The target is an aromatic compound dioxygenase from the Fusarium fujikuroi species complex.

Target sequence: MDQETTYRPYSRELIRSDIVDGEAGVPLHMEVQFIDYKTCEPLKGRYVDTWDCNSTSIYSGVVDEVVSKASDLDTTFFRGIQPTDELGVVSFDTKFPGHYPLRATHVHALVDQNAKLLPNNTRQLNSGNISHVDQIFFDQELCNLVDTIELYTSNANKIVKNVEDKVLYAEVNDMDPVARYTFIGDTVSEGLMAWTVFGIEKYANYNGVVQAASYYGEDGVGANAEYNLSLPTNPPY

Starting minibinder: MKKKIFALRFKDKDGKEEEIIMTKEEFVELRKEFRELRAEFLRKNKGKPMTKKDFKAMIDELDRLLIELIAEFKEELKEKLK

In silico complex, binder last:
């Protein structure tokens, strides 16, 4: 299964736990733990990319007819890189993603080992070993609740439930990709803490199957002309 | 104290949702306790799992322990309000 990834390292985002960049939405504090499932050893010292769409289902840093606009190519919201700590944990502050066609609500994660950092504190594409790519899903009742909040109800895209998502369906017999959660305010609109644990193969390498949708260069952000857009309307499956 | 800043909602071991109210400082303390529980769990299970099935069972146990921690944290908050 090909994994979609959007990769646009920015100098101010090498170590960044707050990836909101002024976007509205239900605050979401994510804690994601990575453990080698064969040994129960934490994967410490890894760079982890995370990204999700905003409440109206737009991804920053990409050009795509369904999930972006040309004006979003230069934006950076809901993207960040953090190193795992000694327990294999990364954490970040984002917003709960909006619903969009063909996919249940999710957050992306990518684990990169030994990636080369550039002088502007950005990560060089394909310079390390990508050892894991996954998606974090949410409890259906939580998704339903968030979709009743005004900002998310204004999102006219069709809601896709977890049971309809082919990516989640393919993973359900292997590992549980659904995050646990709790609220951190008086109402759901005031915020969530969610956590999940991924068991991965420490030495797996996915470099050949992961393709960045965009890159940052000397002339600013550019789309990857070789990115496979044959699947913009369906999960990559 | 008269004010509550945050409400924390979680599912207990039976799947029942509960809501508790905490300050920002109390939420920071909850996250510290989460970290301590994760550290102890990793120490106890170092080198154990050899299959995905064994690992999944261990993670289910960690989730149960974290849910129990939230419940106990809630009870501690209730005691402070008395």
């Amino acid at each position: 299964m090909d994994q979609e990834t959007t990769y646009r390292p920015y100098s101010r985002e090498l170590i960044r736990s707050d990836i909101v960049d002024g976007e509205a939405g239900v605050p979401l504090h994510m804690e994601v733990q990575f453990i080698d499932y064969k040994t129960c050893e934490p994967l410490k010292g890894r760079y982890v990319d995370t990204w999700d769409c905003n409440s109206t289902s737009i991804y920053s840093g990409v050009v795509d007819e369904v999930v972006s606009k040309a004006s979003d190519l230069d934006t950076t919201f809901f993207r960040g890189i953090q190193p795992t700590d000694e327990l294999g944990v990364v954490s970040f502050d984002t917003k709960f993603p909006g619903h969009y066609p063909l996919r249940a609500t999710h957050v992306h994660a990518l684990v990169d080992q030994n990636a080369k950092l550039l002088p502007n504190n950005t990560r060089q594409l394909n310079s390390g070993n990508i050892s894991h790519v996954d998606q974090i899903f949410f409890d259906q009742e939580l998704c339903n609740l968030v979709d009743t909040i005004e900002l998310y109800t204004s999102n006219a895209n069709k809601i896709v439930k977890n049971v309809e998502d082919k990516v989640l369906y393919a993973e359900v017999n292997d590992m549980d990709p659904v995050a646990r959660y709790t609220f951190i305010g008086d109402t759901v609109s005031e915020g969530l803490m969610a956590w999940t644990v991924f068991g991965i193969e420490k030495y797996a390498n996915y470099n050949g199957v992961v393709q960045a949708a965009s890159y940052y260069g000397e002339d600013g952000v550019g789309a990857n002309a070789e990115y496979n857009l044959s699947l913009p309307t369906n999960p990559p499956y | 104290m008269k004010k509550k800043i945050f409400a924390l909602r979680f599912k207990d071991k039976d799947g029942k949702e509960e809501e508790i109210i905490m300050t920002k400082e109390e939420f920071v303390e909850l996250r510290k306790e989460f970290r301590e529980l994760r550290a102890e769990f990793l120490r106890k299970n170092k080198g154990k799992p050899m299959t995905k099935k064994d690992f999944k069972a261990m993670i289910d146990e960690l989730d149960r322990l974290l849910i129990e921690l939230i419940a106990e944290f809630k009870e501690e908050l209730k005691e402070k309000l008395k």

Every structure and binding effect described here is a computed prediction, not a measurement.

## Mutant 1

Problem: Are I5->Y, F10->L and P49->A together predicted to weaken or strengthen the starting binder's grip?

Solution: They weaken the predicted grip. The binder's loop residue P49 rests against target T39 and C40, whereas alanine only grazes target K38. On the first strand, Y5 merely brushes target I184 to D186, and position 10 has no steady contact either way. Losing the proline's fit may outweigh the hydrogen bonds gained elsewhere. The starting design stays.

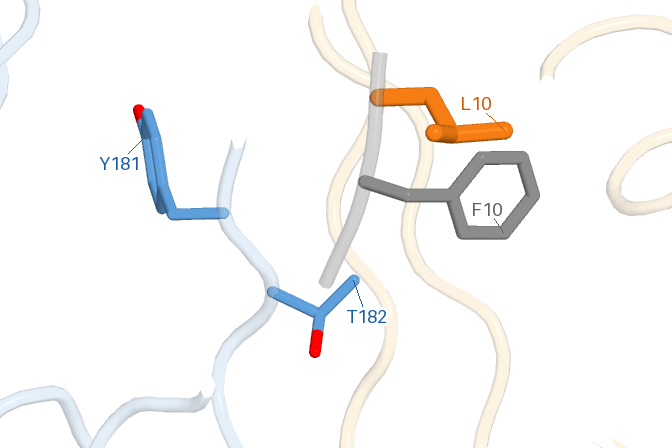
F10->L near target Y181 and T182, with the old side chain gray, the new one orange and target residues blue. In every panel, a dashed line is a polar contact in that particular model; the description keeps to bonds found in a majority of the models.

## Mutant 2

Problem: State whether combining K11->L, T51->I and D63->S is favourable or unfavourable for predicted binding.

Solution: Strongly unfavourable, and the mutant cannot be placed reliably on the target. D63, on the binder's second helix, forms a salt bridge with target R180 and a hydrogen bond with target W195, while binder K11 and T51 make little contact. Short, uncharged serine probably offers too little in exchange, though the other swaps may contribute.

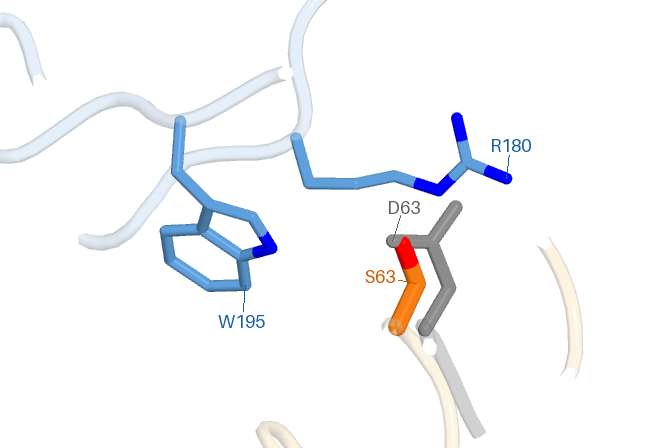
D63->S beside target R180 and W195.

## Mutant 3

Problem: Are R38->S, P49->E, D63->E and L66->I expected to make the binder stick better?

Solution: No, predicted binding stays roughly where it was, so these swaps are not kept. E63 retains the negative charge and the salt bridge to target R180. S38 trades a bridge to target E31 for a hydrogen bond to target Q33, I66 lets go of target W195, and E49 loses the proline's packing. The binder also shifts and picks up contacts with target T182 and C40, which may offset the losses.

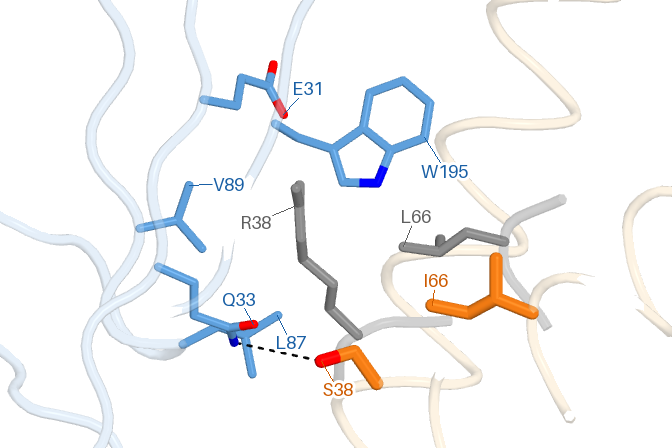
R38->S and L66->I with target E31, Q33, L87, V89 and W195.

## Mutant 4

Problem: Would a mutant with R9->K, I59->V and D60->E be predicted to bind less well than the starting design?

Solution: No, it is predicted to bind better, and it becomes the best design so far. The smaller V59 preserves the hydrophobic contact with target V197, K9 just reaches target D186, and position 60 still has no steady partner. These contacts hardly explain the gain. It may come from the first helix, where R38 adds a hydrogen bond to target Q33, and binder L42 and N45 settle against target C40.

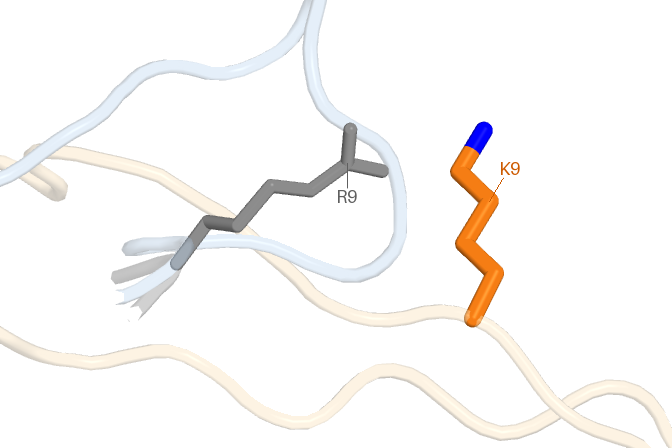
R9->K, with the old binder laid onto the new pose and no target residue close enough to draw.

## Mutant 5

Problem: Which way does computed affinity move with K9->R, K52->E and L62->Y?

Solution: Downward. E52 still lies against target Y37, but it replaces a positive charge with a negative one beside target D174. That repulsion plausibly outweighs the gains of Y62, which hydrogen-bonds to target Q33 and presses on target V197, both of which leucine only skims. Position 9 remains a marginal contact.

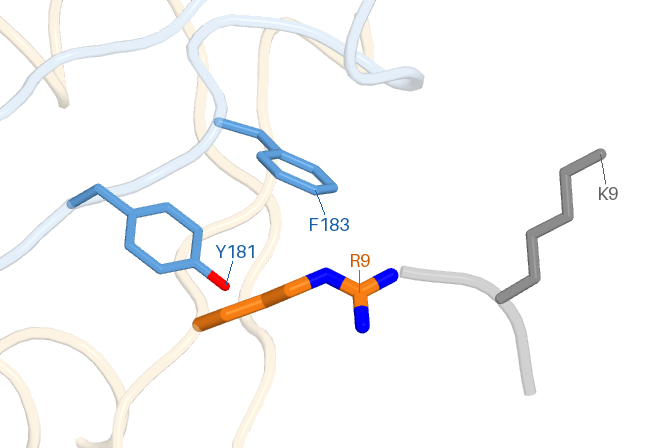
K9->R near target Y181 and F183, with the old binder laid onto the new pose.

## Mutant 6

Problem: Do F27->H, R38->H, K46->R and T51->L weaken or strengthen the modelled grip?

Solution: They weaken it greatly. Binder F27 covers target H29, I184 and M193, while the more polar histidine meets target T182 instead. H38 loses arginine's salt bridge to target E31 and hydrogen bond to target Q33. R46 gains a bridge to target E41 and position 51 stays peripheral, so the two losses on the first helix are the likelier cause.

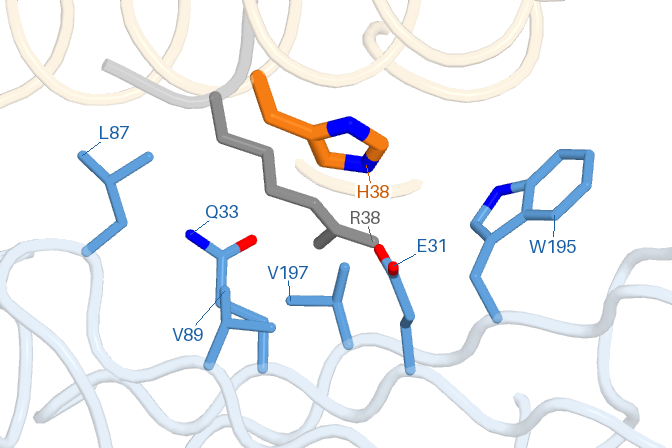
R38->H among target E31, Q33, L87, V89, W195 and V197.

## Mutant 7

Problem: State whether F27->P, L42->I and T51->Y are favourable or unfavourable for predicted binding.

Solution: Unfavourable. P27 gives up all the phenylalanine's contacts, and proline tends to disrupt helices. I42 keeps target P42 and L87 but loses target I35 and C40, suggesting that this hydrophobic patch is sensitive to where a side chain branches. Y51, like threonine, only grazes target Y37.

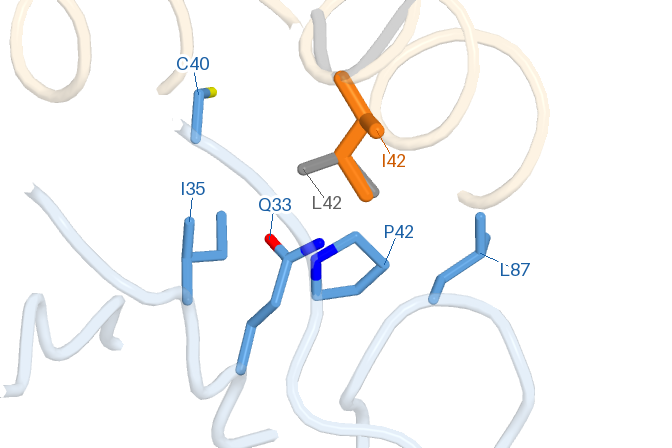
L42->I with target Q33, I35, C40, P42 and L87.

## Mutant 8

Problem: Are F41->I, M50->L, I67->V and K74->M expected to make the binder stick better?

Solution: No, predicted binding worsens. I41 loses the ring's contacts with target I35 and C40, V67 scarcely reaches target W195, and M74 drops lysine's hydrogen bond to target T182. L50 does move against target C40, but apparently cannot make up for smaller hydrophobic side chains and a missing polar contact.

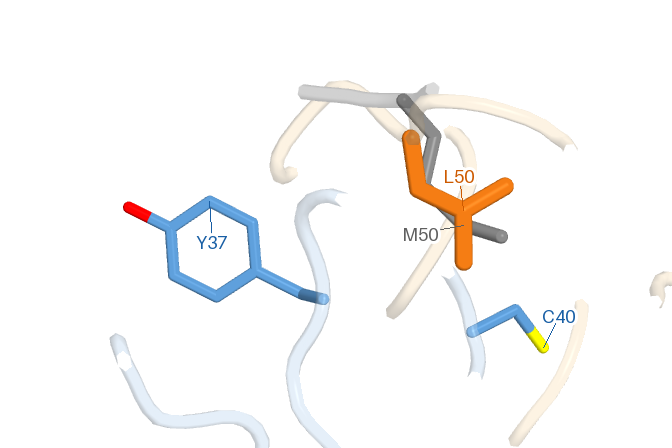
M50->L beside target Y37 and C40.

## Mutant 9

Problem: Would a mutant with F6->E and A7->N be predicted to bind less well than the best design so far?

Solution: No, it is predicted to bind better, and both swaps carry forward. The contacts do not readily explain why. Binder F6 lies on target I184 and G185, and binder A7 brushes target D186, yet neither replacement has a steady partner. Elsewhere, gains such as binder F55 meeting target M175 come with losses such as binder L42 leaving target C40.

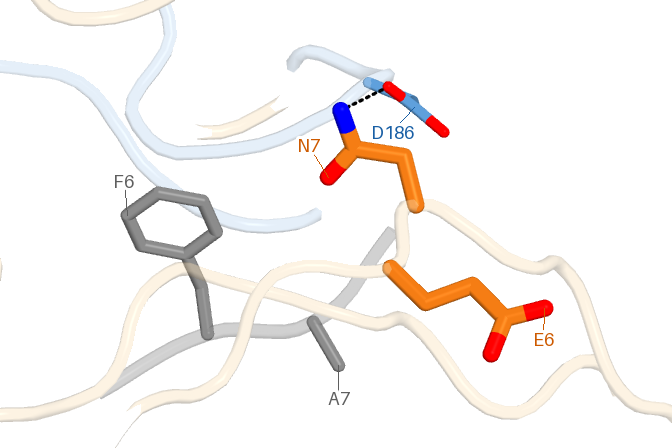
A7->N and F6->E near target D186, with the old binder laid onto the new pose.

## Mutant 10

Problem: Which way does computed affinity move with F27->L and F55->Y?

Solution: Sharply downward. L27 keeps target I184 and M193 but loses target H29. Y55 gains a hydrogen bond to the backbone of target G199 and loses contact with target V197. Burying a hydroxyl in this largely hydrophobic site may cost more than the bond repays, although the missing ring at position 27 could matter as much.

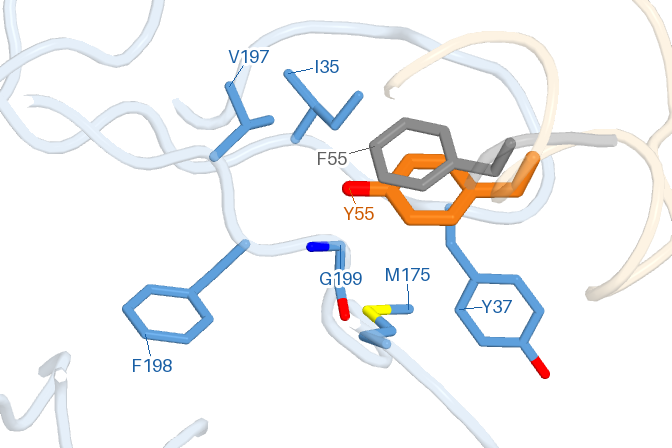
F55->Y among target I35, Y37, M175, V197, F198 and G199.

## Mutant 11

Problem: Do K9->Q, M22->Y, R31->A and N45->F weaken or strengthen the modelled grip?

Solution: They weaken it severely, and no dependable bound structure emerges. In the best design so far, R31 lies along target H29 and M193, a reach that alanine cannot match. Binder M22 meets target I184 and binder N45 skirts target T39 and C40, so bulky rings might crowd those sites. Binder K9 has no steady contact to lose.

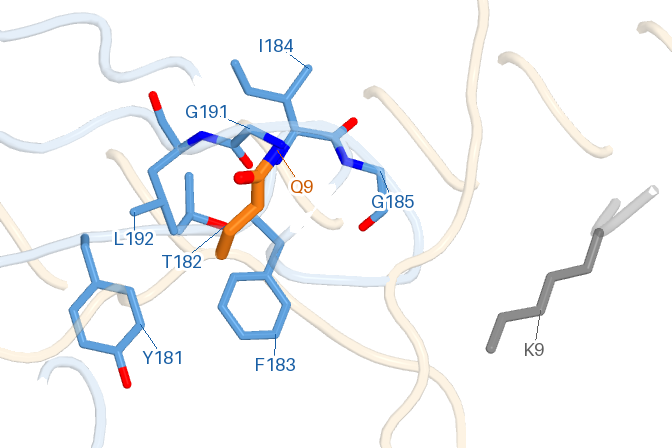
K9->Q near target Y181 to G185, G191 and L192, with the mutant laid onto the earlier design's pose.

## Mutant 12

Problem: State whether E19->H with R35->Y is favourable or unfavourable for predicted binding.

Solution: Strongly unfavourable. Binder R35 pairs with the acidic target D85, whereas neutral tyrosine hydrogen-bonds to target E31 and leans on target Q33 and V89. H19 meets target Y181 and F183, where glutamate only brushes target T187. The pose shifts, and binder F27 and F34 lose some packing. The new contacts seem a poor trade for that packing and the salt bridge.

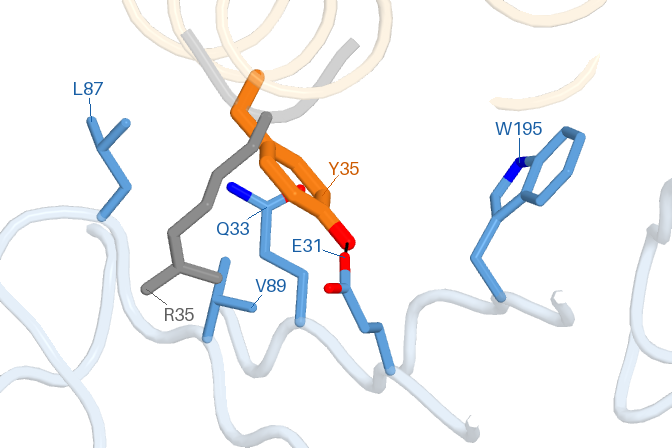
R35->Y with target E31, Q33, L87, V89 and W195, the old binder laid onto the new pose.

## Mutant 13

Problem: Are R31->N and I67->E expected to make the binder stick better?

Solution: No, predicted binding becomes much worse. The short N31 hardly reaches target H29 and M193, which arginine rests against. E67 keeps isoleucine's contact with target W195 and adds a salt bridge to target R180. Lost reach at position 31, or the cost of stripping water from a charge beside tryptophan, may outweigh that bridge.

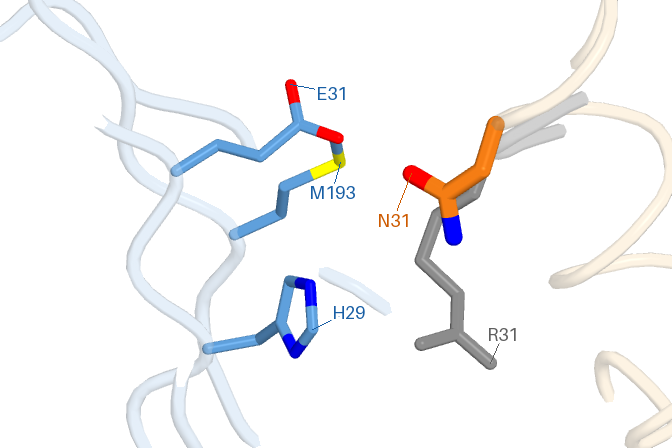
R31->N beside target H29, E31 and M193.

## Mutant 14

Problem: Would a mutant with E19->A, I21->R, R31->K and F34->Q be predicted to bind less well than the best design so far?

Solution: Yes, far less well. Binder F34 sits against target M193 and W195, which polar glutamine only skims. K31 replaces arginine's packing with a hydrogen bond to target H29 and a salt bridge to target E31. On the second strand, A19 and R21 both reach target F183, and R21 bonds to the backbone of target D186. These additions apparently cannot replace the first helix's hydrophobic contacts.

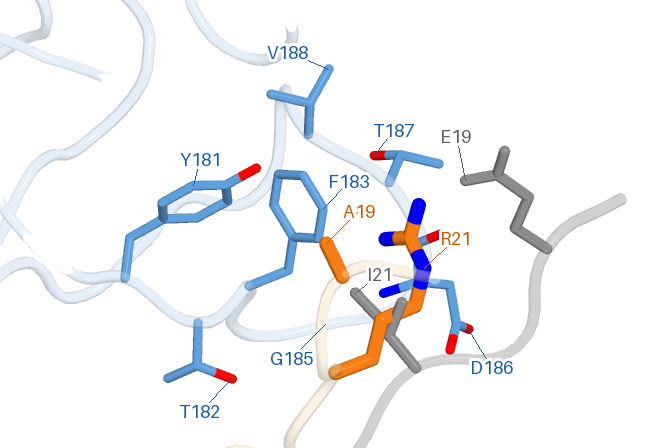
I21->R and E19->A near target Y181 to F183 and G185 to V188, with the old binder laid onto the new pose.

## Mutant 15

Problem: Which way does computed affinity move with I21->S, R31->V and K48->E?

Solution: Downward. V31 holds target M193 but not target H29, and binder R38 loses its salt bridge to target E31. S21 exchanges packing against target G185 for a backbone hydrogen bond to target D186, while position 48 stays at the fringe. The thinner contact around target H29 and E31 is a plausible cause.

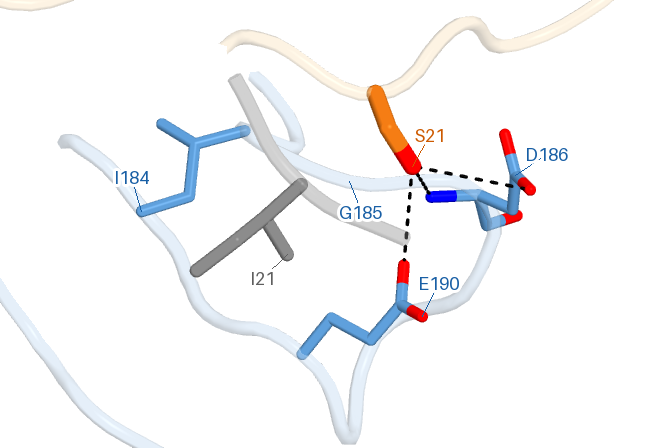
I21->S with target I184, G185, D186 and E190.

## Mutant 16

Problem: Do N7->Q, R31->Q, F34->W and K48->W weaken or strengthen the modelled grip?

Solution: They weaken it greatly, leaving the binder's placement uncertain. Binder N7 and K48 make little contact beforehand, but binder R31 and F34 together cover target H29, M193 and W195. Shortening one while enlarging the other may spoil that fit.

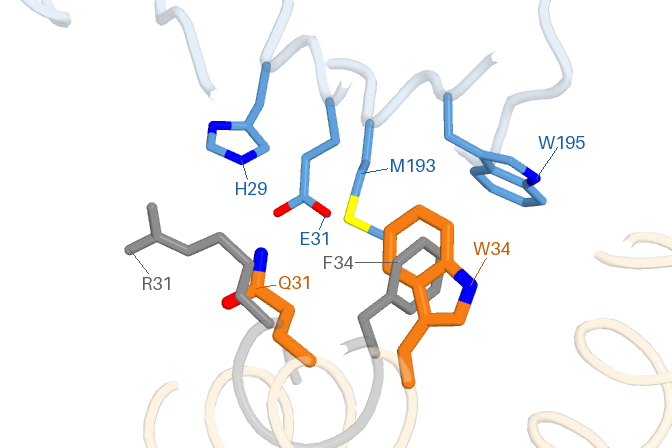
F34->W and R31->Q with target H29, E31, M193 and W195.

## Mutant 17

Problem: State whether N7->Q, K48->R and L62->R are favourable or unfavourable for predicted binding.

Solution: Strongly unfavourable, by more than the contacts explain. Positions 7 and 48 remain largely uninvolved, while R62 gains a hydrogen bond to target Q33 and closer contact with target V197. Binder R38 loses its packing against target E31, so one possibility is that a second, partly buried positive charge disturbs this region.

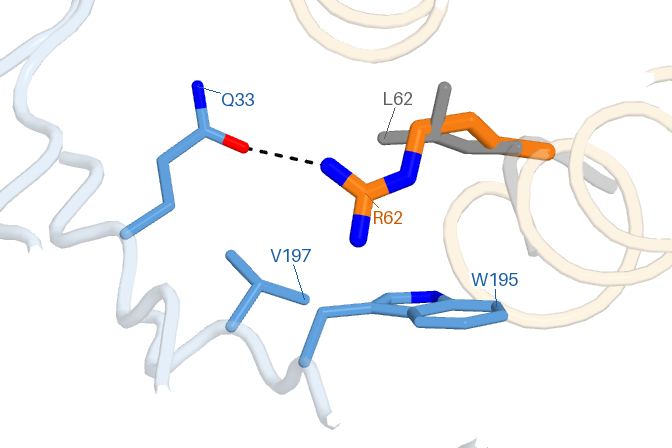
L62->R beside target Q33, W195 and V197.

## Mutant 18

Problem: Are E6->I, M50->F, D54->Q and D63->Y expected to make the binder stick better?

Solution: Yes, predicted binding improves, and all four swaps are kept. Y63 gives up aspartate's salt bridge, but spreads across target R180, W195, T196 and V197 and hydrogen-bonds to the backbone of that valine. I6 gains a hydrophobic contact with target I184, while F50 and Q54 have little or no contact.

The pose shifts, and binder N7 and K9 form backbone hydrogen bonds with target G185 and F183, respectively, as binder F27 and F34 shed some packing. The broad ring and the strand pairing may both help, but no swap is tested alone.

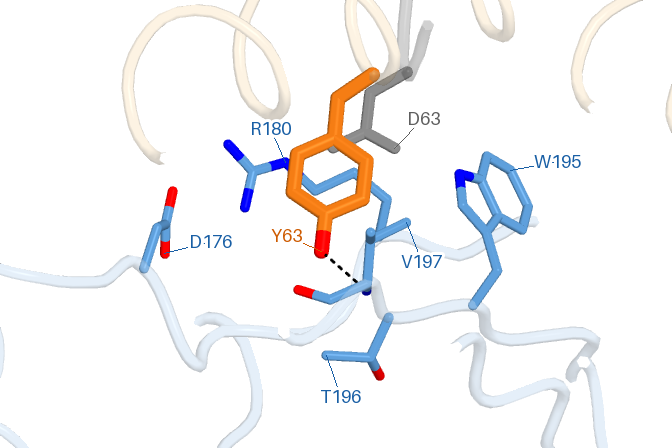
D63->Y among target D176, R180, W195, T196 and V197.

## What this target wants

Mutant 18 is the best design overall and is predicted to bind far better than the start. Its net swaps are F6->I, A7->N, R9->K, M50->F, D54->Q, I59->V, D60->E and D63->Y.

Final sequence: MKKKIINLKFKDKDGKEEEIIMTKEEFVELRKEFRELRAEFLRKNKGKPFTKKQFKAMVEELYRLLIELIAEFKEELKEKLK

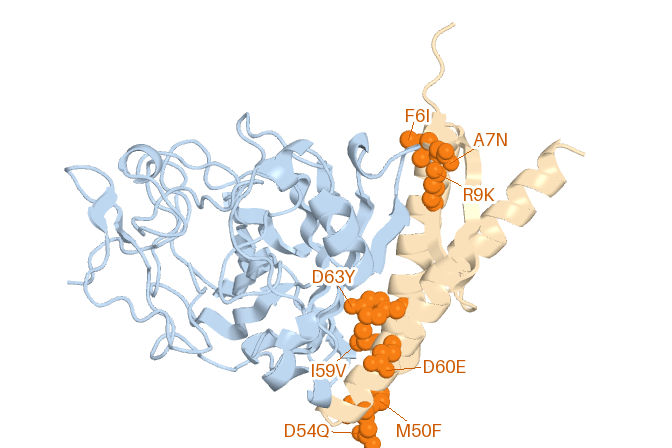
The whole final complex, with the target pale blue, the binder pale orange and side chains that differ from the start as orange spheres.

Because swaps always come in groups, preferences at single positions are inferences. The predictions favour a hydrophobic face on the binder's helices: F27 and F34 against target M193 and W195, F41 and L42 against target I35 and C40, and F55 against target I35 and Y37. Valine suffices at binder position 59 for target V197, while isoleucines at 67 and 70 cover target W195.

Around that face, they favour binder arginines at 31, 35 and 38, long enough to pack while pairing with target E31, D85 and E86, and lysine at 52 near target D174. Binder position 63 accepts an acid that pairs with target R180, although the best design uses tyrosine's broader contact. On the first strand, that design sets I6 against target I184 and pairs its backbone with target F183 and G185.

The predictions disfavour mutants that replace binder R31 or the phenylalanines at 27, 34, 41 and 55, even conservatively. They also argue against an acid beside target D174 and charges at binder positions 62 and 67. Overall, they favour preserving the hydrophobic fit over adding a hydrogen bond or salt bridge at its expense.